The target is a zinc finger CGNR domain-containing protein from Paenibacillus.

Target sequence: METLWSDFLNSEWHDWRRSGRSEDRLEKLTWQQWFLNHWQLTAPVPMPVEEVLAMRHFRERLHALAVKLAGGGQMEEADWQMLNEHLVQDPVTRRLSGEPGDIRLQYVPVTEDWRHVRAEIAASFSETLLHGETSRIRLCDNPDCRWFFYDDTRNRTKKYCEDKTCGNLMKVRRFRARKKAGADPSEQ

Starting nanobody (VHH) binder, numbered sequentially rather than by an antibody scheme: QVQLVESGGGLVQPGGSLRLSCAASGFTFEFYSMNWVRQPPGKGLEWVSAIIFFSDFTYYADSVEGRFTIIRDNDKKMVYLQMTSLKTEDTAVYYCARVSSQHGPPPEFVFTPEGQGTQVTVSS

This is the structural model for those sequences.
């Protein structure tokens, strides 16, 4: 399941094919434009240097929390405080909007900057905690990938961020490891 | 129905240049990472290059980095491979391939060519 918080964490890319390469997509203009447009957010682009640093710091703290929860750990008070640090910085106003027959209550941010973006990311993660299950916060089982996802499968059976990429790669790696160890591949 | 139509192949001398094209239809092109893969004579498919759907992030196999450039045009639903400094080992049938992934380069075994490919022959 695609979520705002997982797309944010996955802005730090690692070559899932074990080349040792990595990229911080957070600082790239094309990623920033895609991310804002995809999640219907507004903030200044290119991201100001101070905001890049603040976004990286938040990403590190949220990453540590997500790893802990994926490993079966529990929320601690410092974790709630970290999320609240970002949530409280984005006041919103309420208004009715729309057409007759399709009127909705809209929450409008007071500012349209990267503080609002961090608050929306924190809110997205908080909704996962409140309305989902923390055991569904998953790190890809390919150790070279490090991509996060929310496992929305009925039986919590998703192991990889994408079956056609990391899933297929790990199947091939296991097959090659059995063949090297002398296992008969015709029976597997 | 999904269609990927490769073109622009031909015979070229070592050190030469060639530009391949891939016309896409039948799917939401903007949601797919586009790749070039090639099949040298008597060998399996090997990955060449990728460009992901939300950006200009491009990836190349080590054997072609610095010589090949992948380009996409979302308005025309096209992907290109600009090849320069061609070598005899670049001789292959070239295919474009799509992957719905933000990862960039796909695993070596995921590709199933959807088009007929285009032949590139590099010989002196």

All structures and effects on binding described here were predicted by computation, and none was measured.

## Trial 1: P106->F

The binder mutation P106->F was computed to be neutral. Proline had only grazed target W16 and R17, whereas phenylalanine rested against target T165, and binder P107 gained contact with target R17. The extra packing brought no clear advantage, so the starting design remained the running best.

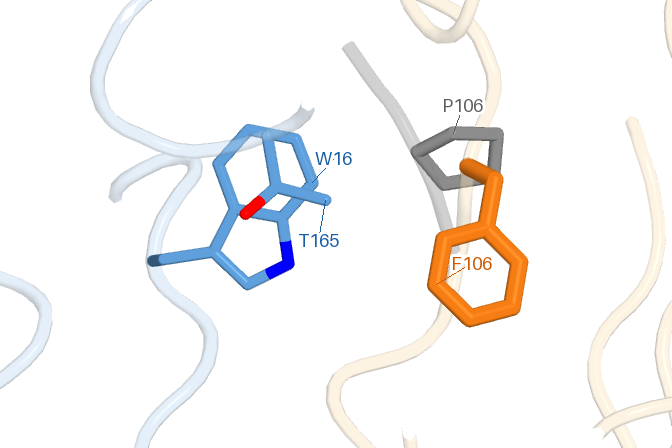
P106->F near target W16 and T165, with the old side chain in gray, the new one in orange and target residues in blue. These views use one predicted model apiece and draw its polar contacts as dashes; the discussion ignores those that don't recur across predictions.

## Trial 2: F57->Y

The calculation neither favored nor disfavored F57->Y, and it was not kept. Phenylalanine had just reached target E23, while tyrosine, which adds a hydroxyl to the ring, lay against target W13, R21 and E23. Again, broader contact did not mean stronger predicted binding.

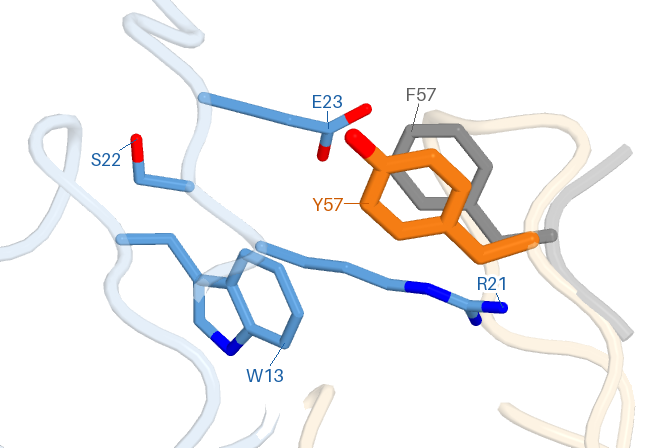
F57->Y with target W13, R21, S22 and E23, the old binder laid onto the new pose.

## Trial 3: F57->Y + S101->R

The pair F57->Y + S101->R was computed to be unfavorable. Binder S101 had hydrogen-bonded to target E162, but the variant could not be placed reliably, leaving its contacts unknown. Since F57->Y alone had been neutral, arginine was the likely cause. Although its charge complements glutamate, it may have been too long for a site that suited serine.

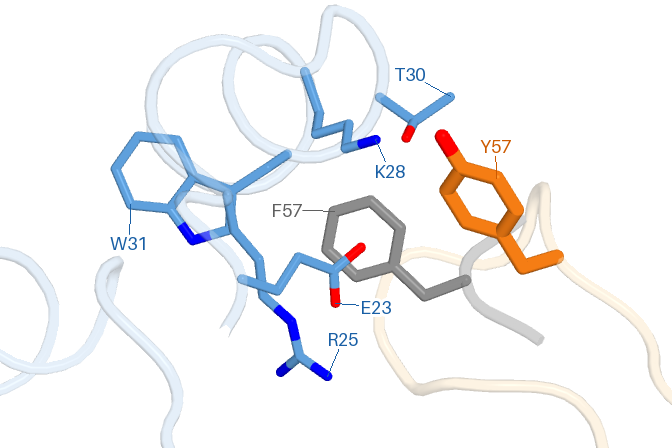
F57->Y with target E23, R25, K28, T30 and W31.

## Trial 4: S55->Q

S55->Q was disfavored by the calculation. The serine had made no consistent contact with the target, and the variant's placement was uncertain, so the contacts did not explain the result.

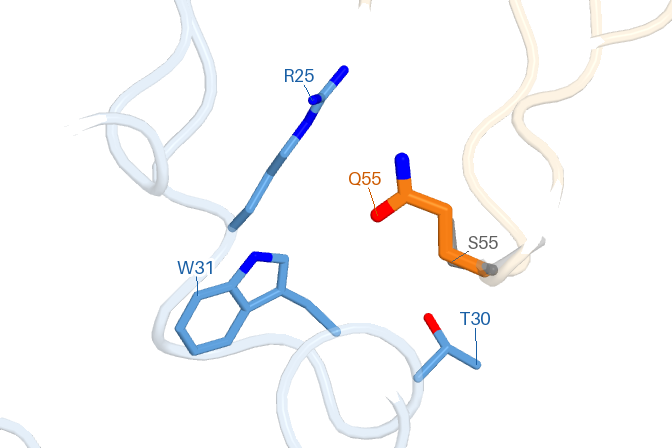
S55->Q near target R25, T30 and W31, the variant laid onto the earlier design's pose.

## Trial 5: Y59->Q

The calculation disfavored Y59->Q. Tyrosine had leaned on target W13, and no dependable arrangement emerged for the glutamine variant. A flexible amide probably made a poor substitute for a flat aromatic ring beside tryptophan.

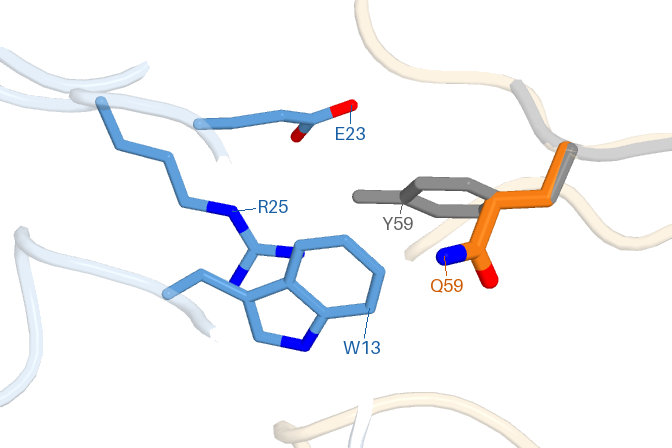
Y59->Q with target W13, E23 and R25, the variant superimposed on the earlier design's pose.

## Trial 6: F54->Q + Q102->M

Together, F54->Q + Q102->M left predicted binding about unchanged and were not retained. Binder F54 had nestled against target R25, W31 and W34, whereas Q54 only brushed target T30. Binder M102 preserved the backbone hydrogen bond to target R25 and the packing against W34, but lost target W147.

Elsewhere, binder F53 picked up target W31, and binder H103 picked up target E162. These gains may have offset the losses.

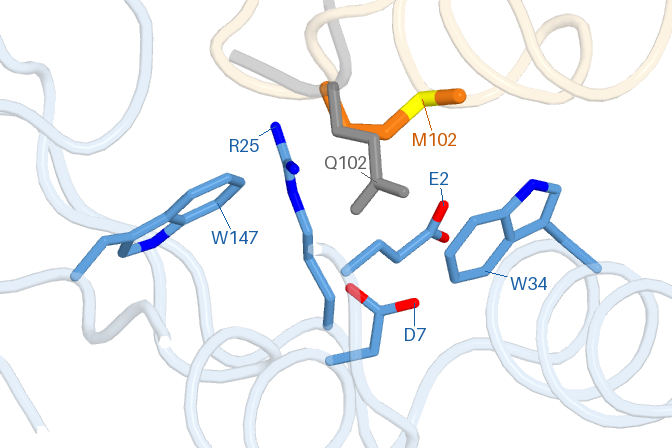
Q102->M among target E2, D7, R25, W34 and W147.

## Trial 7: H103->E

H103->E was computed to be unfavorable. Histidine had sat among target W16, C145, W147, C161 and T165, while the variant had no trustworthy placement. This largely aromatic and sulfur-containing site probably suited a ring better than a carboxylate, which is costly to remove from water.

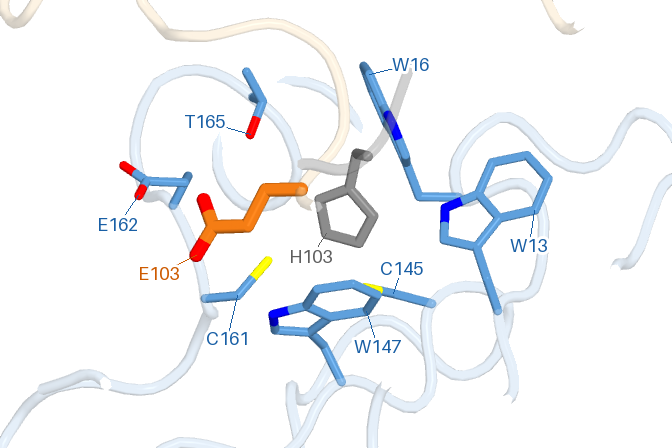
H103->E among target W13, W16, C145, W147, C161, E162 and T165.

## Trial 8: F53->M

F53->M was strongly favored by the calculation, and the variant became the running best. Phenylalanine had pressed against target W34, yet methionine made only slight contact with target R25. These contacts did not account for so large a gain. One possibility is that replacing a rigid ring with a flexible chain let the surrounding loops settle more comfortably.

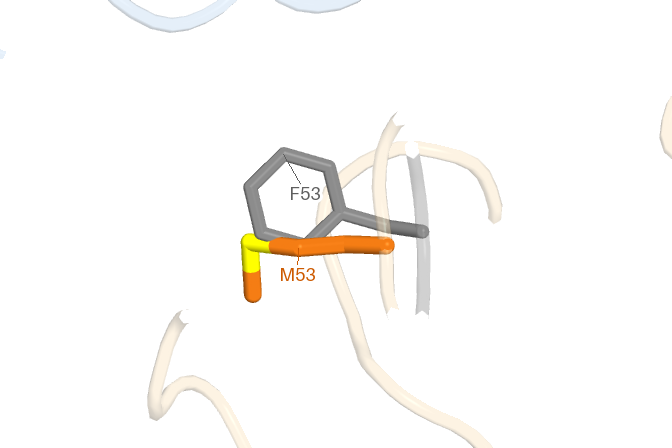
F53->M, the old binder laid onto the new pose, with no target residue close enough to be drawn.

## Trial 9: T28->I + P105->W

Added to the M53 design, T28->I + P105->W was computed to be favorable, and both mutations were carried forward. Binder T28 had lacked a stable target contact, and I28 just reached target N37. Binder P105 had skimmed target W16, R17 and T165, whereas W105 lay firmly against R17. Binder Y59 traded target R17 for R21, and binder S55 lost a hydrogen bond that it had made to target E23 in the M53 design.

Tryptophan's broad ring is a good partner for arginine and may have helped, but neither mutation was tested alone, so the credit belonged to the pair.

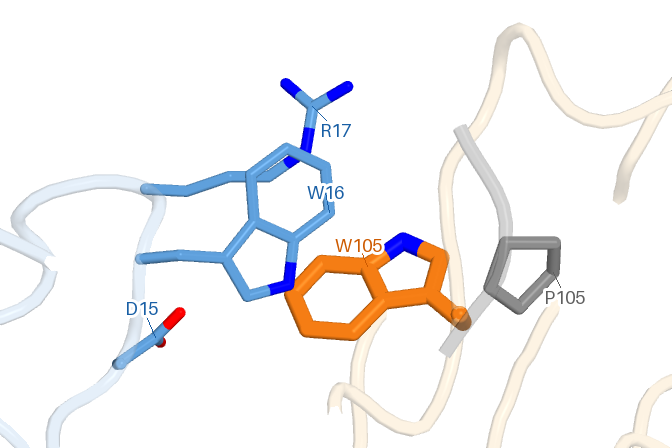
P105->W beside target D15, W16 and R17.

## Trial 10: P106->W

P106->W made no appreciable difference in the calculation, and the running best stood. In this background proline had rested on target T165. Tryptophan instead met target W16 and K164, while binder H103 lost contact with target E162. As with phenylalanine, a large ring here was tolerated without benefit.

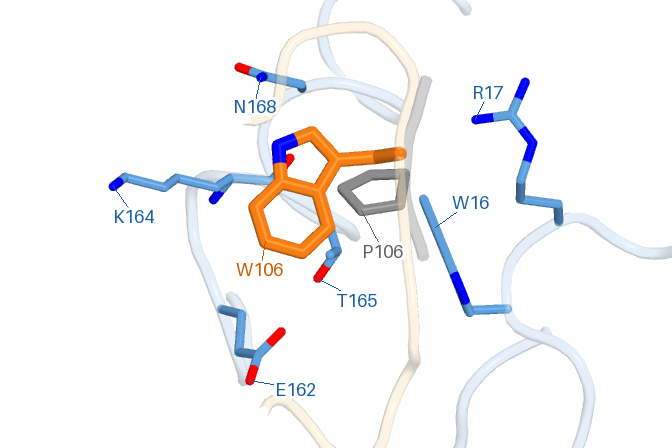
P106->W with target W16, R17, E162, K164, T165 and N168.

## Trial 11: F31->L + Y59->F

The calculation strongly disfavored F31->L + Y59->F. Binder F31 had covered Q33, W34 and N37 on a target helix, and leucine retained only W34. Binder Y59 had hydrogen-bonded to target D15 and lain against D15 and R21. Lacking the hydroxyl, F59 lost that bond and sat against target W13 and R17 instead.

Binder E30 also lost target T30, although binder S55 regained its hydrogen bond to target E23. Reduced helix coverage, the missing hydroxyl or both could explain why these conservative mutations cost so much.

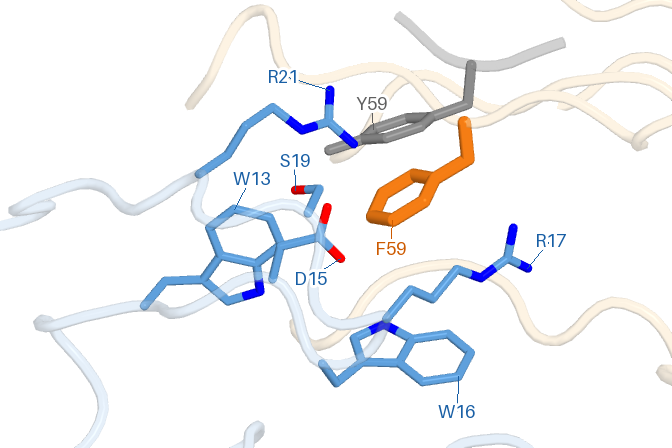
Y59->F with target W13, D15, W16, R17, S19 and R21.

## Trial 12: P106->G

P106->G was computed to be favorable and joined the running best. Glycine gave up proline's packing against target T165 and only grazed target R17. Meanwhile, binder M53 gained a backbone hydrogen bond to target R25. Binder Q102 exchanged its backbone hydrogen bond to R25 for a side-chain one, losing its bond to target D7 and its contact with target W34.

Since phenylalanine and tryptophan had both been neutral here, simply removing proline seemed insufficient. Glycine's unusual backbone freedom may have let the loop fit better.

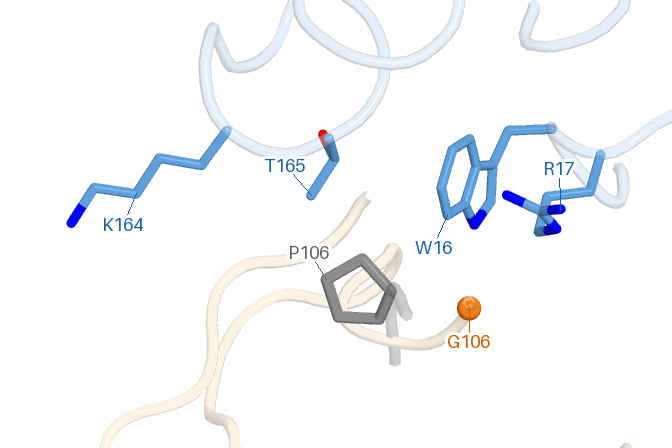
P106->G near target W16, R17, K164 and T165.

## Trial 13: I52->Q + F109->G

The combination I52->Q + F109->G was disfavored by the calculation. Binder I52 had packed against target W13, and binder F109 against target K164 and T165. Their replacements made only glancing contacts, Q52 with target W13 and R25, and G109 with target K164 and N168.

Binder M53 lost its bond to target R25, binder Q102 reverted to its previous contacts, and binder W105 lost target W16. Removing nonpolar surface probably hurt, though the two mutations' effects could not be separated.

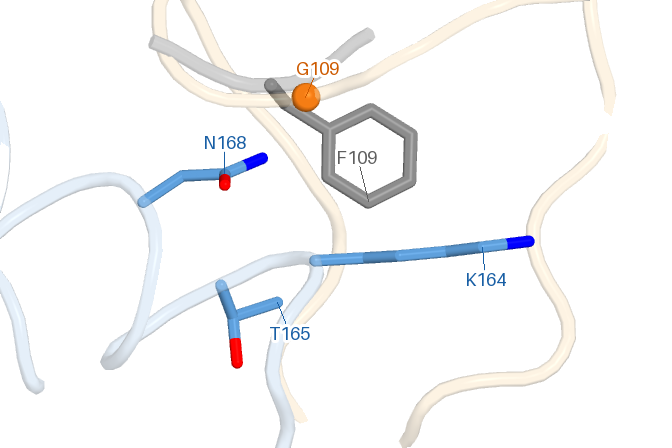
F109->G beside target K164, T165 and N168.

## Trial 14: F57->Y + W105->Y

F57->Y + W105->Y was computed to be neutral, so neither mutation was adopted. Binder Y57 kept phenylalanine's contacts with target W13 and R21, but exchanged packing against E23 for a hydrogen bond to the backbone of target S22. Binder Y105 kept tryptophan's contacts with target W16 and R17, adding packing and a hydrogen bond with target D15. Binder P107 also gained target R17.

The new hydrogen bonds may have done little more than replace bonds to water.

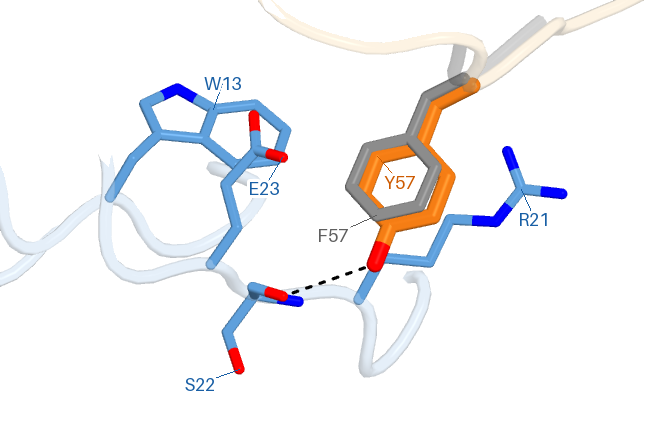
F57->Y beside target W13, R21, S22 and E23.

## Trial 15: I52->R + F54->E

I52->R + F54->E was computed to be strongly unfavorable. Binder R52 gave up isoleucine's packing against target W13 and formed a salt bridge with target E23, but came close to the positive target R25. Binder F54 had lain against target R25, T30, W31 and W34, whereas E54 met target K28 and T30 and approached the negative E23.

Binder M53 lost its bond to target R25 and binder Y59 lost its hold on target D15, although M53 gained target T30 and binder H103 gained target C145. Each new charge had a like-charged neighbor, so repulsion and lost packing plausibly outweighed the salt bridge.

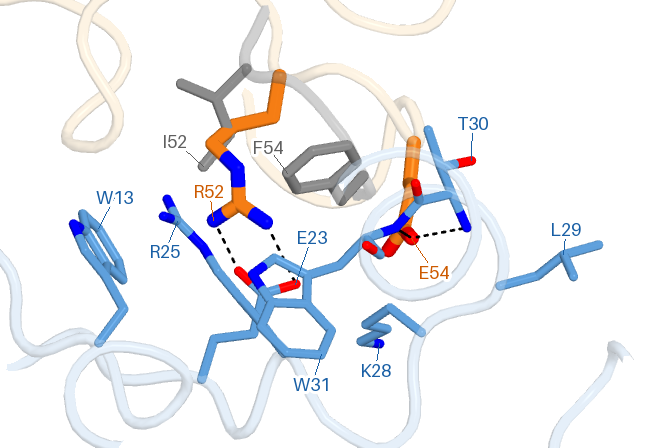
I52->R + F54->E with target W13, E23, R25, K28, L29, T30 and W31, the old binder laid onto the new pose.

## The overall best and what the predictions favor

The best design was the one from trial 12, carrying T28->I + F53->M + P105->W + P106->G. The calculation strongly favored it over the start, and its interface was predicted with confidence.

Final sequence: QVQLVESGGGLVQPGGSLRLSCAASGFIFEFYSMNWVRQPPGKGLEWVSAIIMFSDFTYYADSVEGRFTIIRDNDKKMVYLQMTSLKTEDTAVYYCARVSSQHGWGPEFVFTPEGQGTQVTVSS

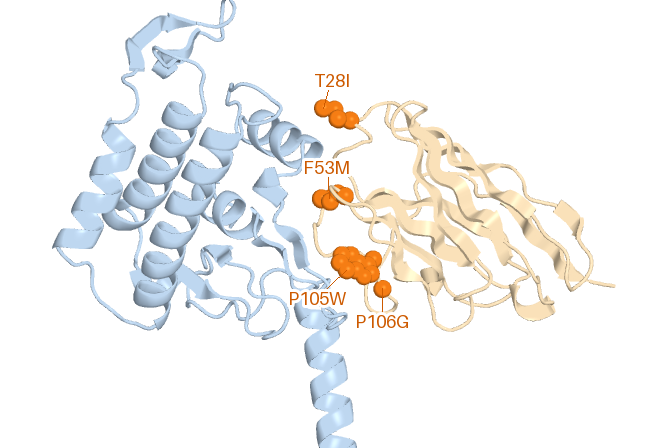
The whole final complex, with the target in pale blue, the binder in pale orange and the side chains that differ from the start as orange spheres.

The predictions favor a binder that covers this target's tryptophans and arginines with aromatic or nonpolar side chains. Binder F31 and F54 covered the helical patch around target W34, binder I52 and F57 met target W13, and binder H103 sat against target W16, W147 and T165. A ring at binder position 105, tryptophan or apparently tyrosine, suited target W16 and R17, while binder F109 covered target K164 and T165. Polar links accompanied this packing, from binder Y59, S101 and E108 to target D15, E162 and R17, respectively, and from binder M53 and Q102 to target R25.

The calculation also favors flexible methionine at binder position 53 and glycine at 106, although neither packed much against the target. It argues against glutamine at binder 55 or 59, glutamate at 103 and probably arginine at 101. On the evidence of paired mutations only, it disfavors trimming binder F31 and Y59, stripping nonpolar surface from 52 and 109, and placing arginine at 52 with glutamate at 54, beside the mixed charges of target E23 and R25.